# Fitting a helical minibinder to holo-[acyl-carrier-protein] synthase

The starting design is a 77-residue minibinder that lays its first and third helices against a bacterial holo-[acyl-carrier-protein] synthase. Every structure and outcome here is computed, and none has been checked by experiment.

Target sequence: MVRGIGNDIIEMERIRKALEKNSRFFTKLFTPREQEYLRSRKDFVQAVAGRFAAKEAVAKALGTGFRSFGMADIEILGDDIGKPVVLLSEKVRSAVKGGEDLQVMVTISHSRDHALATALAMEEVSH

Starting design: SEEIFEKSLRALQDMREEAYSAFYNDEKIDYEEFRSEIRDIKSSLKSFSEEHEKKLADIIDDVLIMLDVMNDEDDDQ

Folding the sequences together gives this model.
Amino acid sequence: MVRGIGNDIIEMERIRKALEKNSRFFTKLFTPREQEYLRSRKDFVQAVAGRFAAKEAVAKALGTGFRSFGMADIEILGDDIGKPVVLLSEKVRSAVKGGEDLQVMVTISHSRDHALATALAMEEVSH
Amino acid sequence: SEEIFEKSLRALQDMREEAYSAFYNDEKIDYEEFRSEIRDIKSSLKSFSEEHEKKLADIIDDVLIMLDVMNDEDDDQ
Repeated sequence: MVRGIGNDIIEMERIRKALEKNSRFFTKLFTPREQEYLRSRKDFVQAVAGRFAAKEAVAKALGTGFRSFGMADIEILGDDIGKPVVLLSEKVRSAVKGGEDLQVMVTISHSRDHALATALAMEEVSH
Repeated sequence: SEEIFEKSLRALQDMREEAYSAFYNDEKIDYEEFRSEIRDIKSSLKSFSEEHEKKLADIIDDVLIMLDVMNDEDDDQ
């Protein structure tokens, strides 16, 4: 059952400038596993921009923003074929009613200058 | 003292959300106000338990990172 939908769009240039300005933008806001995945991408800035937009899209879909948890609490990895996979920390699941049953999906698109992400939050019904 | 911790935590959580929102929306924030409030909280960190201090410091890091990446007079150059 759908709980929420969110999207976000971000200019890649803003991500590039942030990465250049403060290395902790990458190392603090992304998990070690995310960092390993993103560093392996051919277009690093594009990949980071997509993941950054995806984290905001997820937070919007959950209706929470980033008050009770930070960016690293929404981990977005890739599966065997490169499809984004969302992993939520216990902080996130605790901040949302029915959080233990949440499943979130994202899709990421790029234009020349922007990254766009859409997130769908779903509840797995368990009786 | 527990009351002061909860007040500091809420203030930092609000600042983090505002900083992220401002970054996503390409909006300006009052950097001096944020830095002043963080400075005040930092001055009392030693009065908290080690666990509480760690929790506050983690959020402070998030806010300061965003303030740094947004506070640039050449961000459109």

On binder helix 1, Q13, D14, R16 and E17 meet the target loop around F66 and R67. Further along, the binder's Y20 touches target F66 and M71, F23 sits in a pocket lined by R14, I15, A18, F25 and F52, and Y24 reaches toward D8 and E56. Helix 3 sets I65, M66 and V69 against target F25, while nearby aspartates pair with target R24 and K28.

Each variant is built on the working design, the best so far, and compared with it. Substitutions are always in the binder.

## The pocket around target F52 and its neighbours

What do E17->K and F23->V do to the starting design?

Result: The modelled interaction gets weaker. K17 still hydrogen bonds to the backbone of target F66, but V23 packs only against F52, giving up the ring's packing on R14, I15, A18 and F25. Valine is probably too short for this pocket, though the two substitutions are not tested separately.

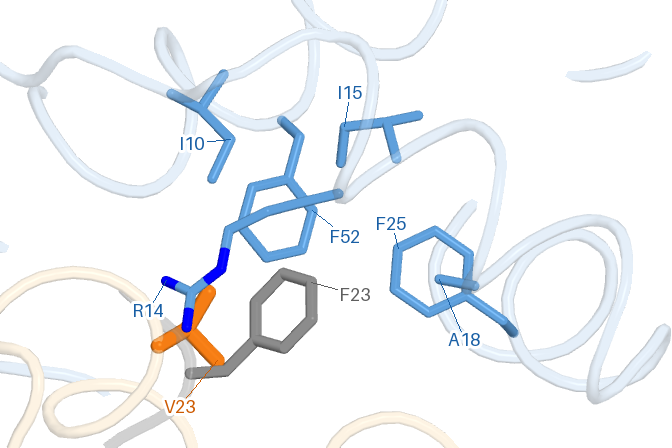
F23->V beside target R14, I15, A18, F25 and F52, with the old side chain gray, the new one orange and target residues blue. Dashes in these pictures mark polar contacts in a single prediction; some don't hold up in repeat predictions, and the text doesn't count them.

How does the binder fare with F23->M and M66->F?

Result: The pair is predicted to diminish binding. M23 keeps target R14 and F52 but loses I15, A18 and F25. The binder's new F66 extends from target F25 to L29, F52 and M71, yet this wider reach apparently does not make up for a less filled pocket.

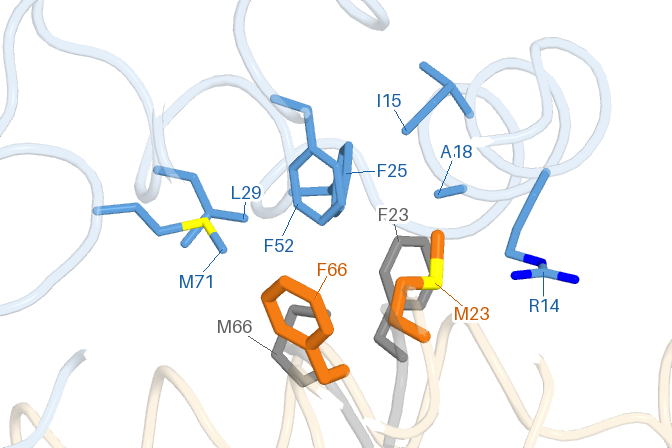
F23->M and M66->F among target A18, F25, L29, F52 and M71.

What happens with R16->E, F23->Y, I65->S and N71->K?

Result: Predicted binding drops sharply, and the model cannot place the binder reliably. Glutamate cannot donate the hydrogen bonds that R16 makes to the target loop, tyrosine brings a hydroxyl to a largely nonpolar pocket, and serine removes bulk beside target F25. Any of these could matter; position 71 has little contact to lose.

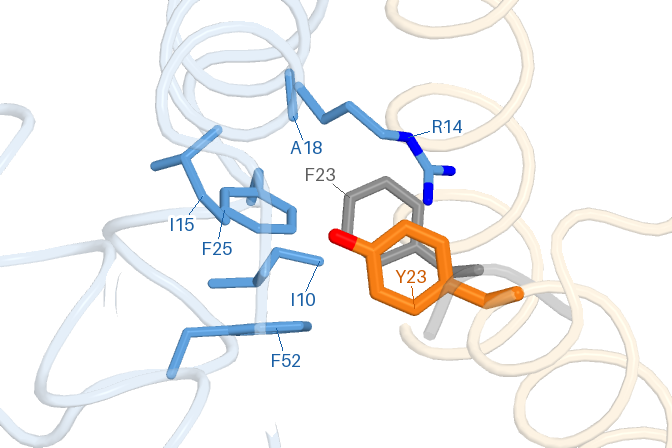
F23->Y laid onto the working design's pose, near target R14, F25 and F52.

Do R16->K, Y24->K, D26->N and D75->K shift the balance?

Result: The modelled interaction stays about level. K16 still donates hydrogen bonds to the backbone of target F66 and F69. K24 trades aromatic packing for salt bridges with target D8 and E56, though it lies near the like-charged K60. N26 loses the salt bridge to target R14, and position 75 remains off the interface. Gains and losses may cancel.

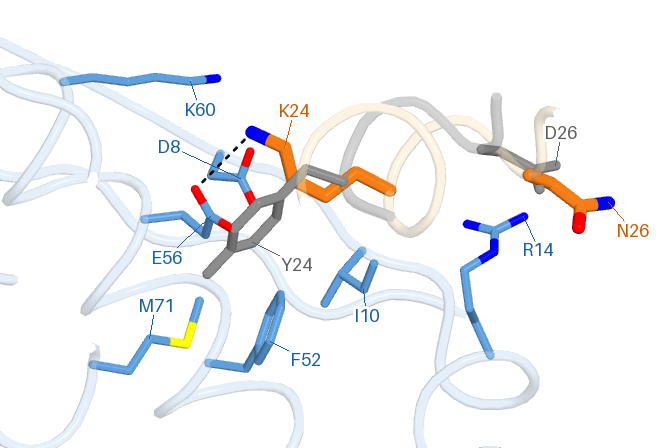
Y24->K and D26->N with target D8, R14, E56 and K60.

Where do Y24->H and I65->W lead?

Result: They are predicted to weaken binding greatly. H24 hydrogen bonds to target D8 but leaves F52 and M71. W65 adds target L29 to its contacts, while binder D58 loses its bonds to K28 and binder M66 comes off F25. Those losses along helix 3 suggest that tryptophan crowds its neighbours.

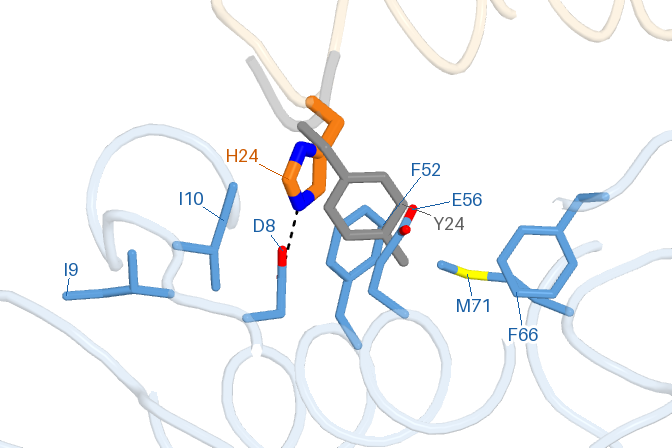
Y24->H near target D8, F52, E56 and M71.

What is the effect of R16->A with F23->E?

Result: The modelled interaction gets much weaker, with no trustworthy pose. Alanine has no side-chain donors for the target loop, and glutamate would put a charge into the nonpolar pocket. Both are plausible causes.

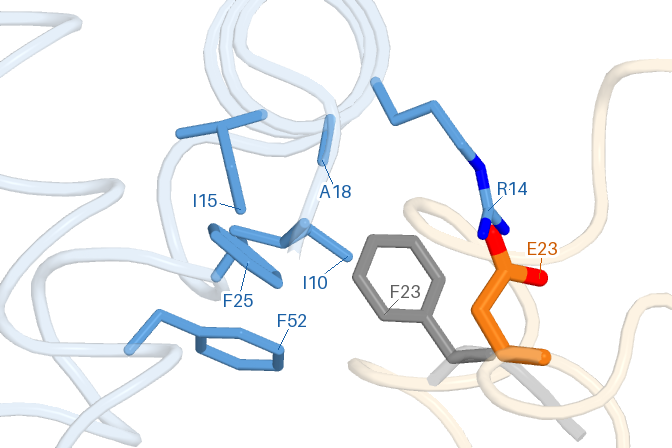
F23->E placed on the working design's pose, among target I15, A18, F25 and F52.

## Helix 3 and the target face around F25

How do Y24->P and I65->V compare?

Result: Predicted binding is essentially unchanged. P24 lacks the tyrosine's hydrogen bonds and simply rests on target I10 and E56. V65 gives up target K28 but holds R24 and F25. Tyrosine thus seems dispensable at 24, and a smaller branched side chain appears adequate at 65.

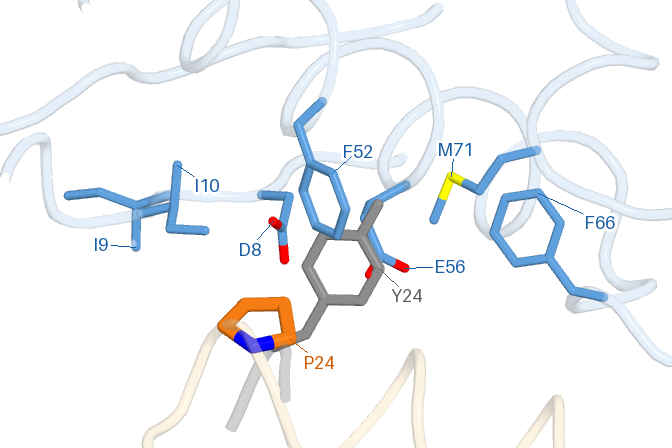
Y24->P beside target D8, I10, F52 and E56.

What follows from D14->Y, F23->V, I65->W and V69->I?

Result: A large loss of binding is predicted, and the binder's placement becomes uncertain. Tyrosine cannot keep the salt bridge from position 14 to target R67. V23 and W65 have each appeared in a weaker variant already, but the share of each substitution, including I69, is unknown.

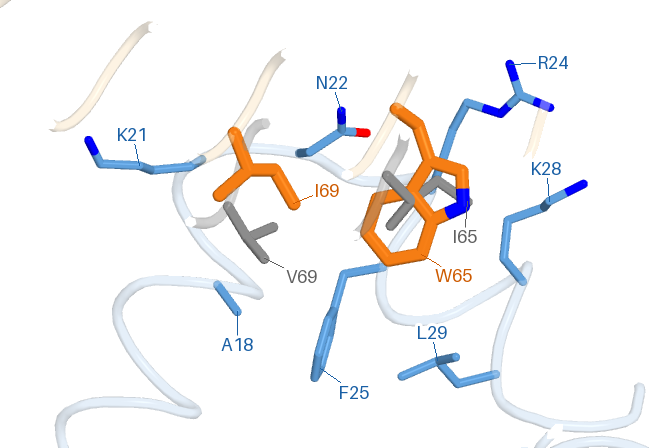
I65->W and V69->I with target A18, K21, R24, F25 and K28.

What about methionine at two sites, R16->M and I65->M?

Result: The modelled interaction weakens severely, leaving no dependable pose. Methionine has much of arginine's length but none of its side-chain hydrogen bond donors, and at 65 it replaces a compact branched group with a flexible one. Since F23 is untouched, the pocket residue alone seems unable to hold the complex.

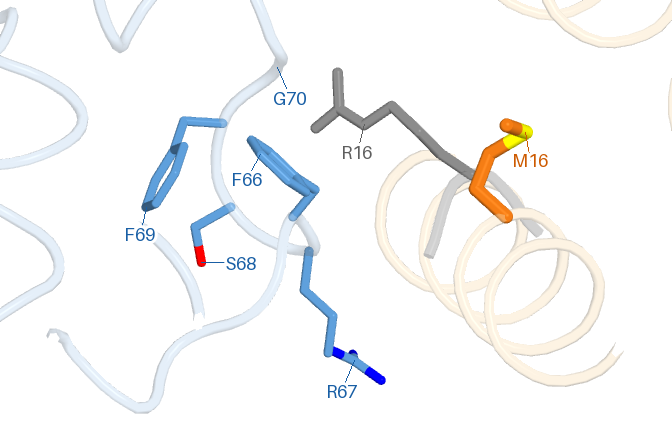
R16->M overlaid on the working design's pose, by target F66, R67 and F69.

And tryptophan at two sites, D26->W and D68->W?

Result: This variant is predicted to weaken binding. W26 lies against target E11 and R14 but forfeits the salt bridge. W68 packs on target K21 and N22, swapping a hydrogen bond to N22 for one to the K21 backbone. Removing two acids near basic target residues may cost more than the rings return.

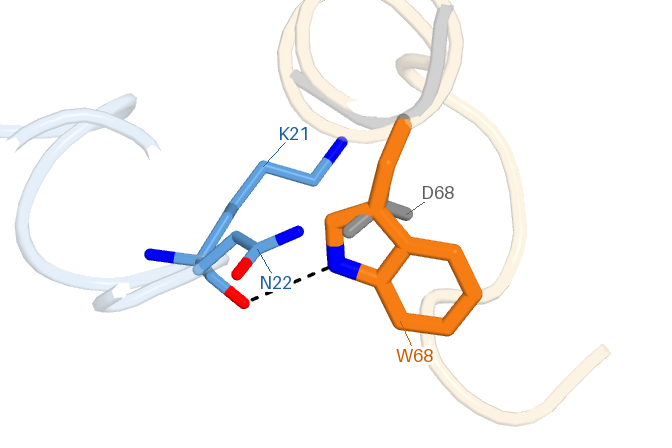
D68->W next to target K21 and N22.

## The target loop around F66

How does the interface respond to R16->V and E17->I?

Result: Modelled binding declines. V16 only grazes target F66, so the arginine's hydrogen bonds to the loop are gone. I17 packs on target G65, F66 and R67 but loses its own backbone-directed bond. Nonpolar contact looks like a poor replacement for hydrogen bonding to this loop.

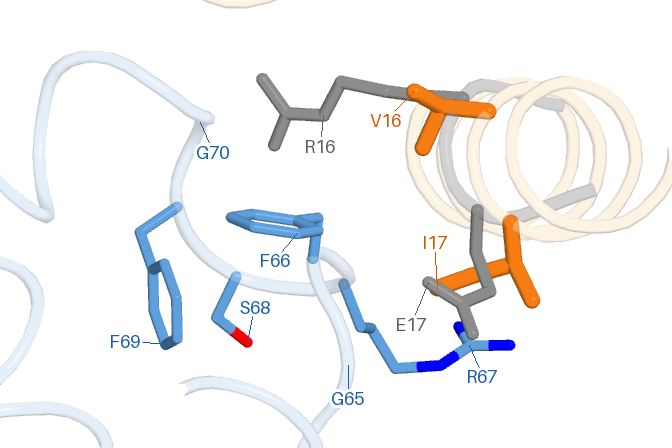
R16->V and E17->I along the target loop from G65 to G70.

Do E17->T and D74->W make a difference?

Result: The prediction hardly moves. T17 only brushes target F66 and R67, and position 74 makes no lasting contact either way. The glutamate at 17 seems to contribute little, which points toward R16 as the more important loss in the previous variant.

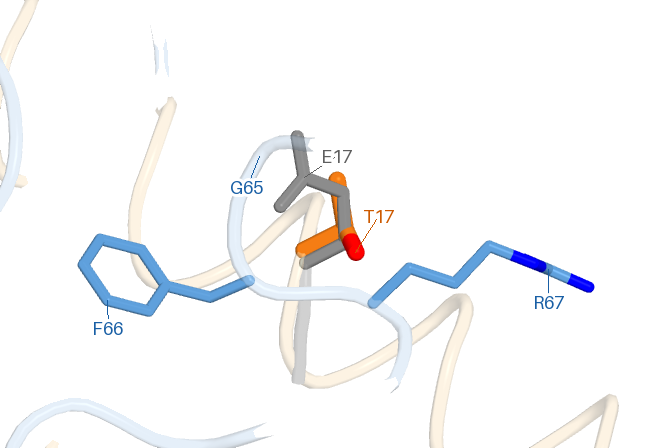
E17->T beside target G65, F66 and R67.

What comes of E17->K, F23->R, V69->I and D72->R?

Result: Together they are predicted to diminish binding drastically, and no convincing pose emerges. Arginine would bring a positive charge into the pocket beside target R14. K17 and R72 add more near target R67 and K21, so repulsion is a reasonable guess. The effect of I69 cannot be separated out.

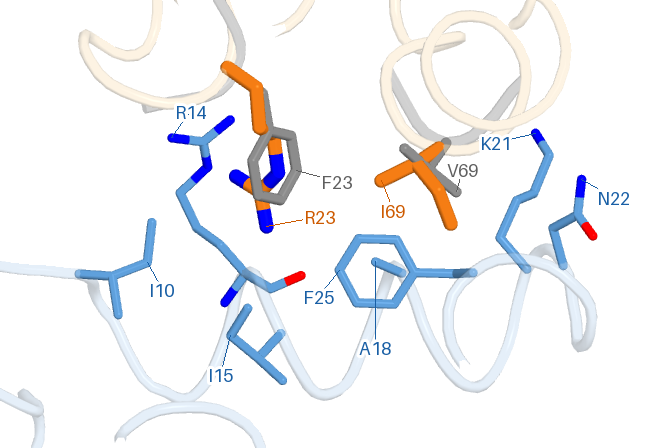
F23->R and V69->I laid onto the working design's pose, near target R14, A18, K21 and F25.

## Helix 1 against target M71 and E56

What do E17->S, Y20->F, Y24->Q and D61->E do together?

Result: The modelled interaction gets stronger, and this variant becomes the working design. F20, lacking the hydroxyl, adds target L29 to its contacts with F66 and M71, a nonpolar patch that plausibly suits it. Q24 hydrogen bonds to target D8 and packs on E56. The longer E61 keeps the salt bridge to target R24 and also lies against K28, while S17 forms a backbone-to-backbone hydrogen bond with target F66. The gain belongs to the set as a whole.

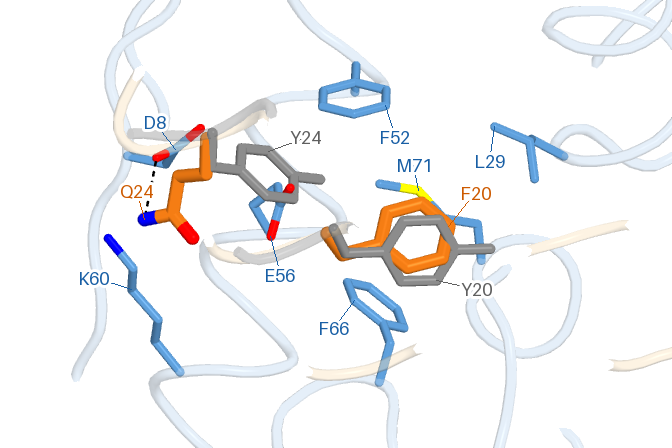
Y20->F and Y24->Q with target D8, L29, E56, F66 and M71.

On this new background, how do F20->W and D68->V fare?

Result: They are predicted to weaken binding substantially. W20 adds target G70, but binder S17 and F23 lose their backbone hydrogen bonds to the target, as though the larger ring displaces helix 1. V68 also gives up the aspartate's hydrogen bonds to target K21 and N22.

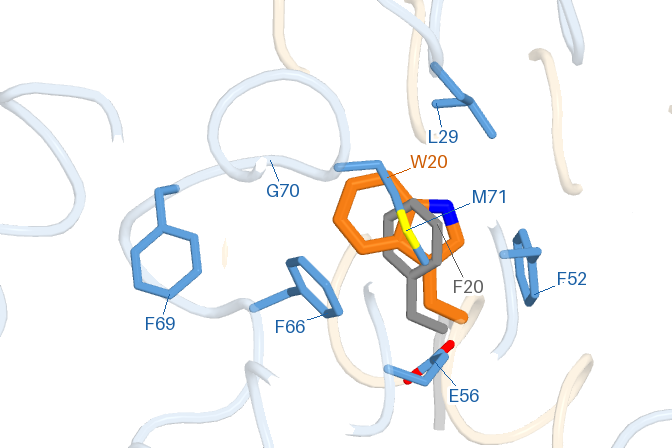
F20->W among target L29, F66, G70 and M71.

What if F20->W comes with D14->E, R16->G and D62->E?

Result: Predicted binding falls steeply. E14 preserves the salt bridge to target R67, but G16 has no lasting contact and S17 also leaves the loop. W20 now reaches target F52. E62 loses its salt bridge to target K28, which binder E61 picks up. Release of the loop is a likely cause, and tryptophan may contribute.

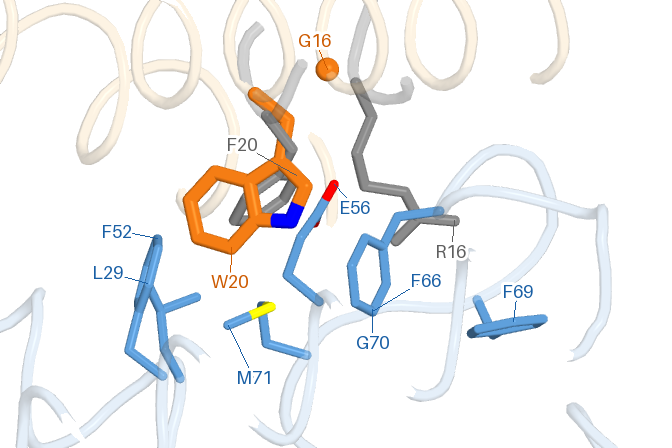
F20->W and R16->G near target L29, F52, F66, F69 and M71.

How do the amides of Q24->N and E61->Q perform?

Result: Modelled binding holds roughly steady, so the working design stays. N24 retains the hydrogen bond to target D8. Q61 loses the salt bridge to target R24 but still lies against K28, and binder F23 picks up target A18 and F25. That salt bridge appears not to be essential.

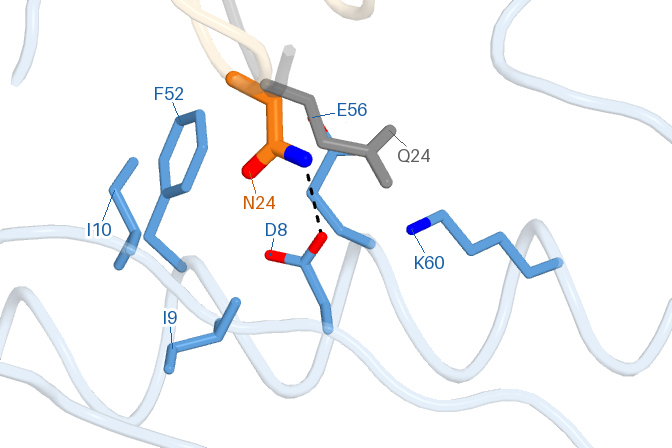
Q24->N beside target D8, E56 and K60.

## The rim and the pocket

What happens with K46->G, in helix 2, and N71->E?

Result: The pair is predicted to boost binding, and both substitutions join the working design. Neither new residue touches the target steadily, and position 71 loses a backbone hydrogen bond to target K21. Elsewhere, binder E73 gains a salt bridge to target R14 and D72 packs on K21, while V69 leaves F25 and F23 leaves I15. A more negative binder may suit this basic surface, but local contacts do not explain the gain.

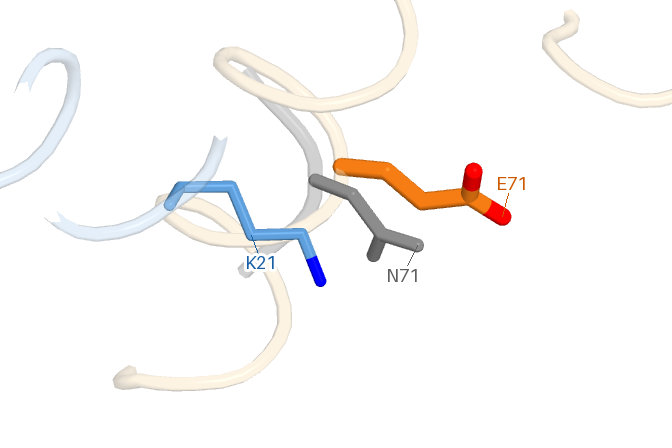
N71->E near target K21.

What do F23->L and E61->D change?

Result: The modelled interaction becomes far weaker. L23 touches target F25 and F52 but loses the ring's packing on I10 and R14. Binder Q13 and S17 also lose hydrogen bonds to the target loop. D61 keeps the salt bridge to target R24, though not the K28 contact. Aspartate occupied 61 in the starting design, so leucine is the likelier cause.

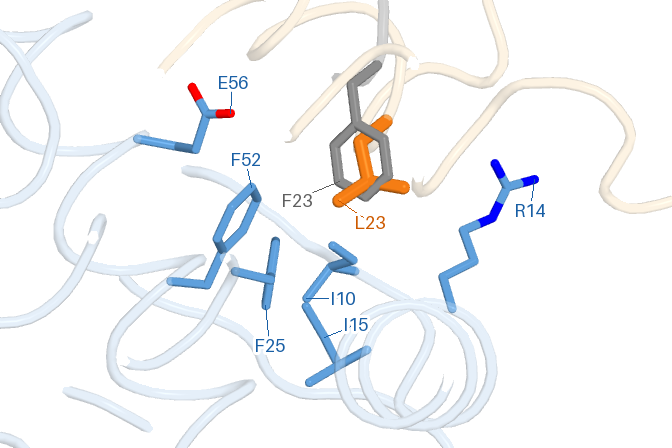
F23->L among target I10, R14, F25 and F52.

## What this target wants

The best design overall carries E17->S, Y20->F, Y24->Q, K46->G, D61->E and N71->E. It has a confidently modelled interface and is predicted to bind more strongly than the start.

Final design: SEEIFEKSLRALQDMRSEAFSAFQNDEKIDYEEFRSEIRDIKSSLGSFSEEHEKKLADIIEDVLIMLDVMEDEDDDQ

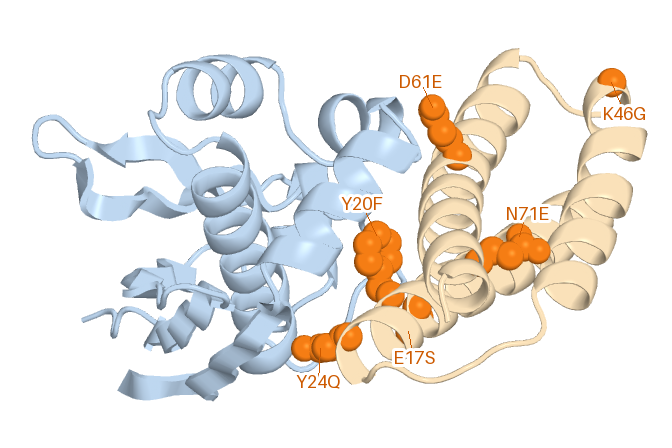
The whole final complex, with the target pale blue, the binder pale orange and side chains that differ from the start as orange spheres.

The predictions favor two anchors on binder helix 1, although no substitution was tested alone. One is phenylalanine at 23, in the pocket by target R14 and F52: every variant replacing it has weaker predicted binding. The other is a long, positive hydrogen bond donor at 16, facing the backbone of the target's F66 loop. Arginine serves, and lysine is the only replacement seen in a variant that holds level.

Around these anchors, the models favor phenylalanine at 20 against target L29, F66 and M71, and a compact branched residue, isoleucine or valine, at 65 against F25. Positions 17 and 24 are more permissive, with serine and glutamine in the best design. Acidic residues suit the basic rim: binder 14 faces target R67, 58 and 62 face K28, 61 faces R24, 68 sits by K21 and N22, and 73 and 76 pair with R14 and K17.

The predictions argue against smaller or charged residues at 23, nonpolar or acidic ones at 16, tryptophan at 20 or 65, and hydrophobic replacements for the aspartate at 68.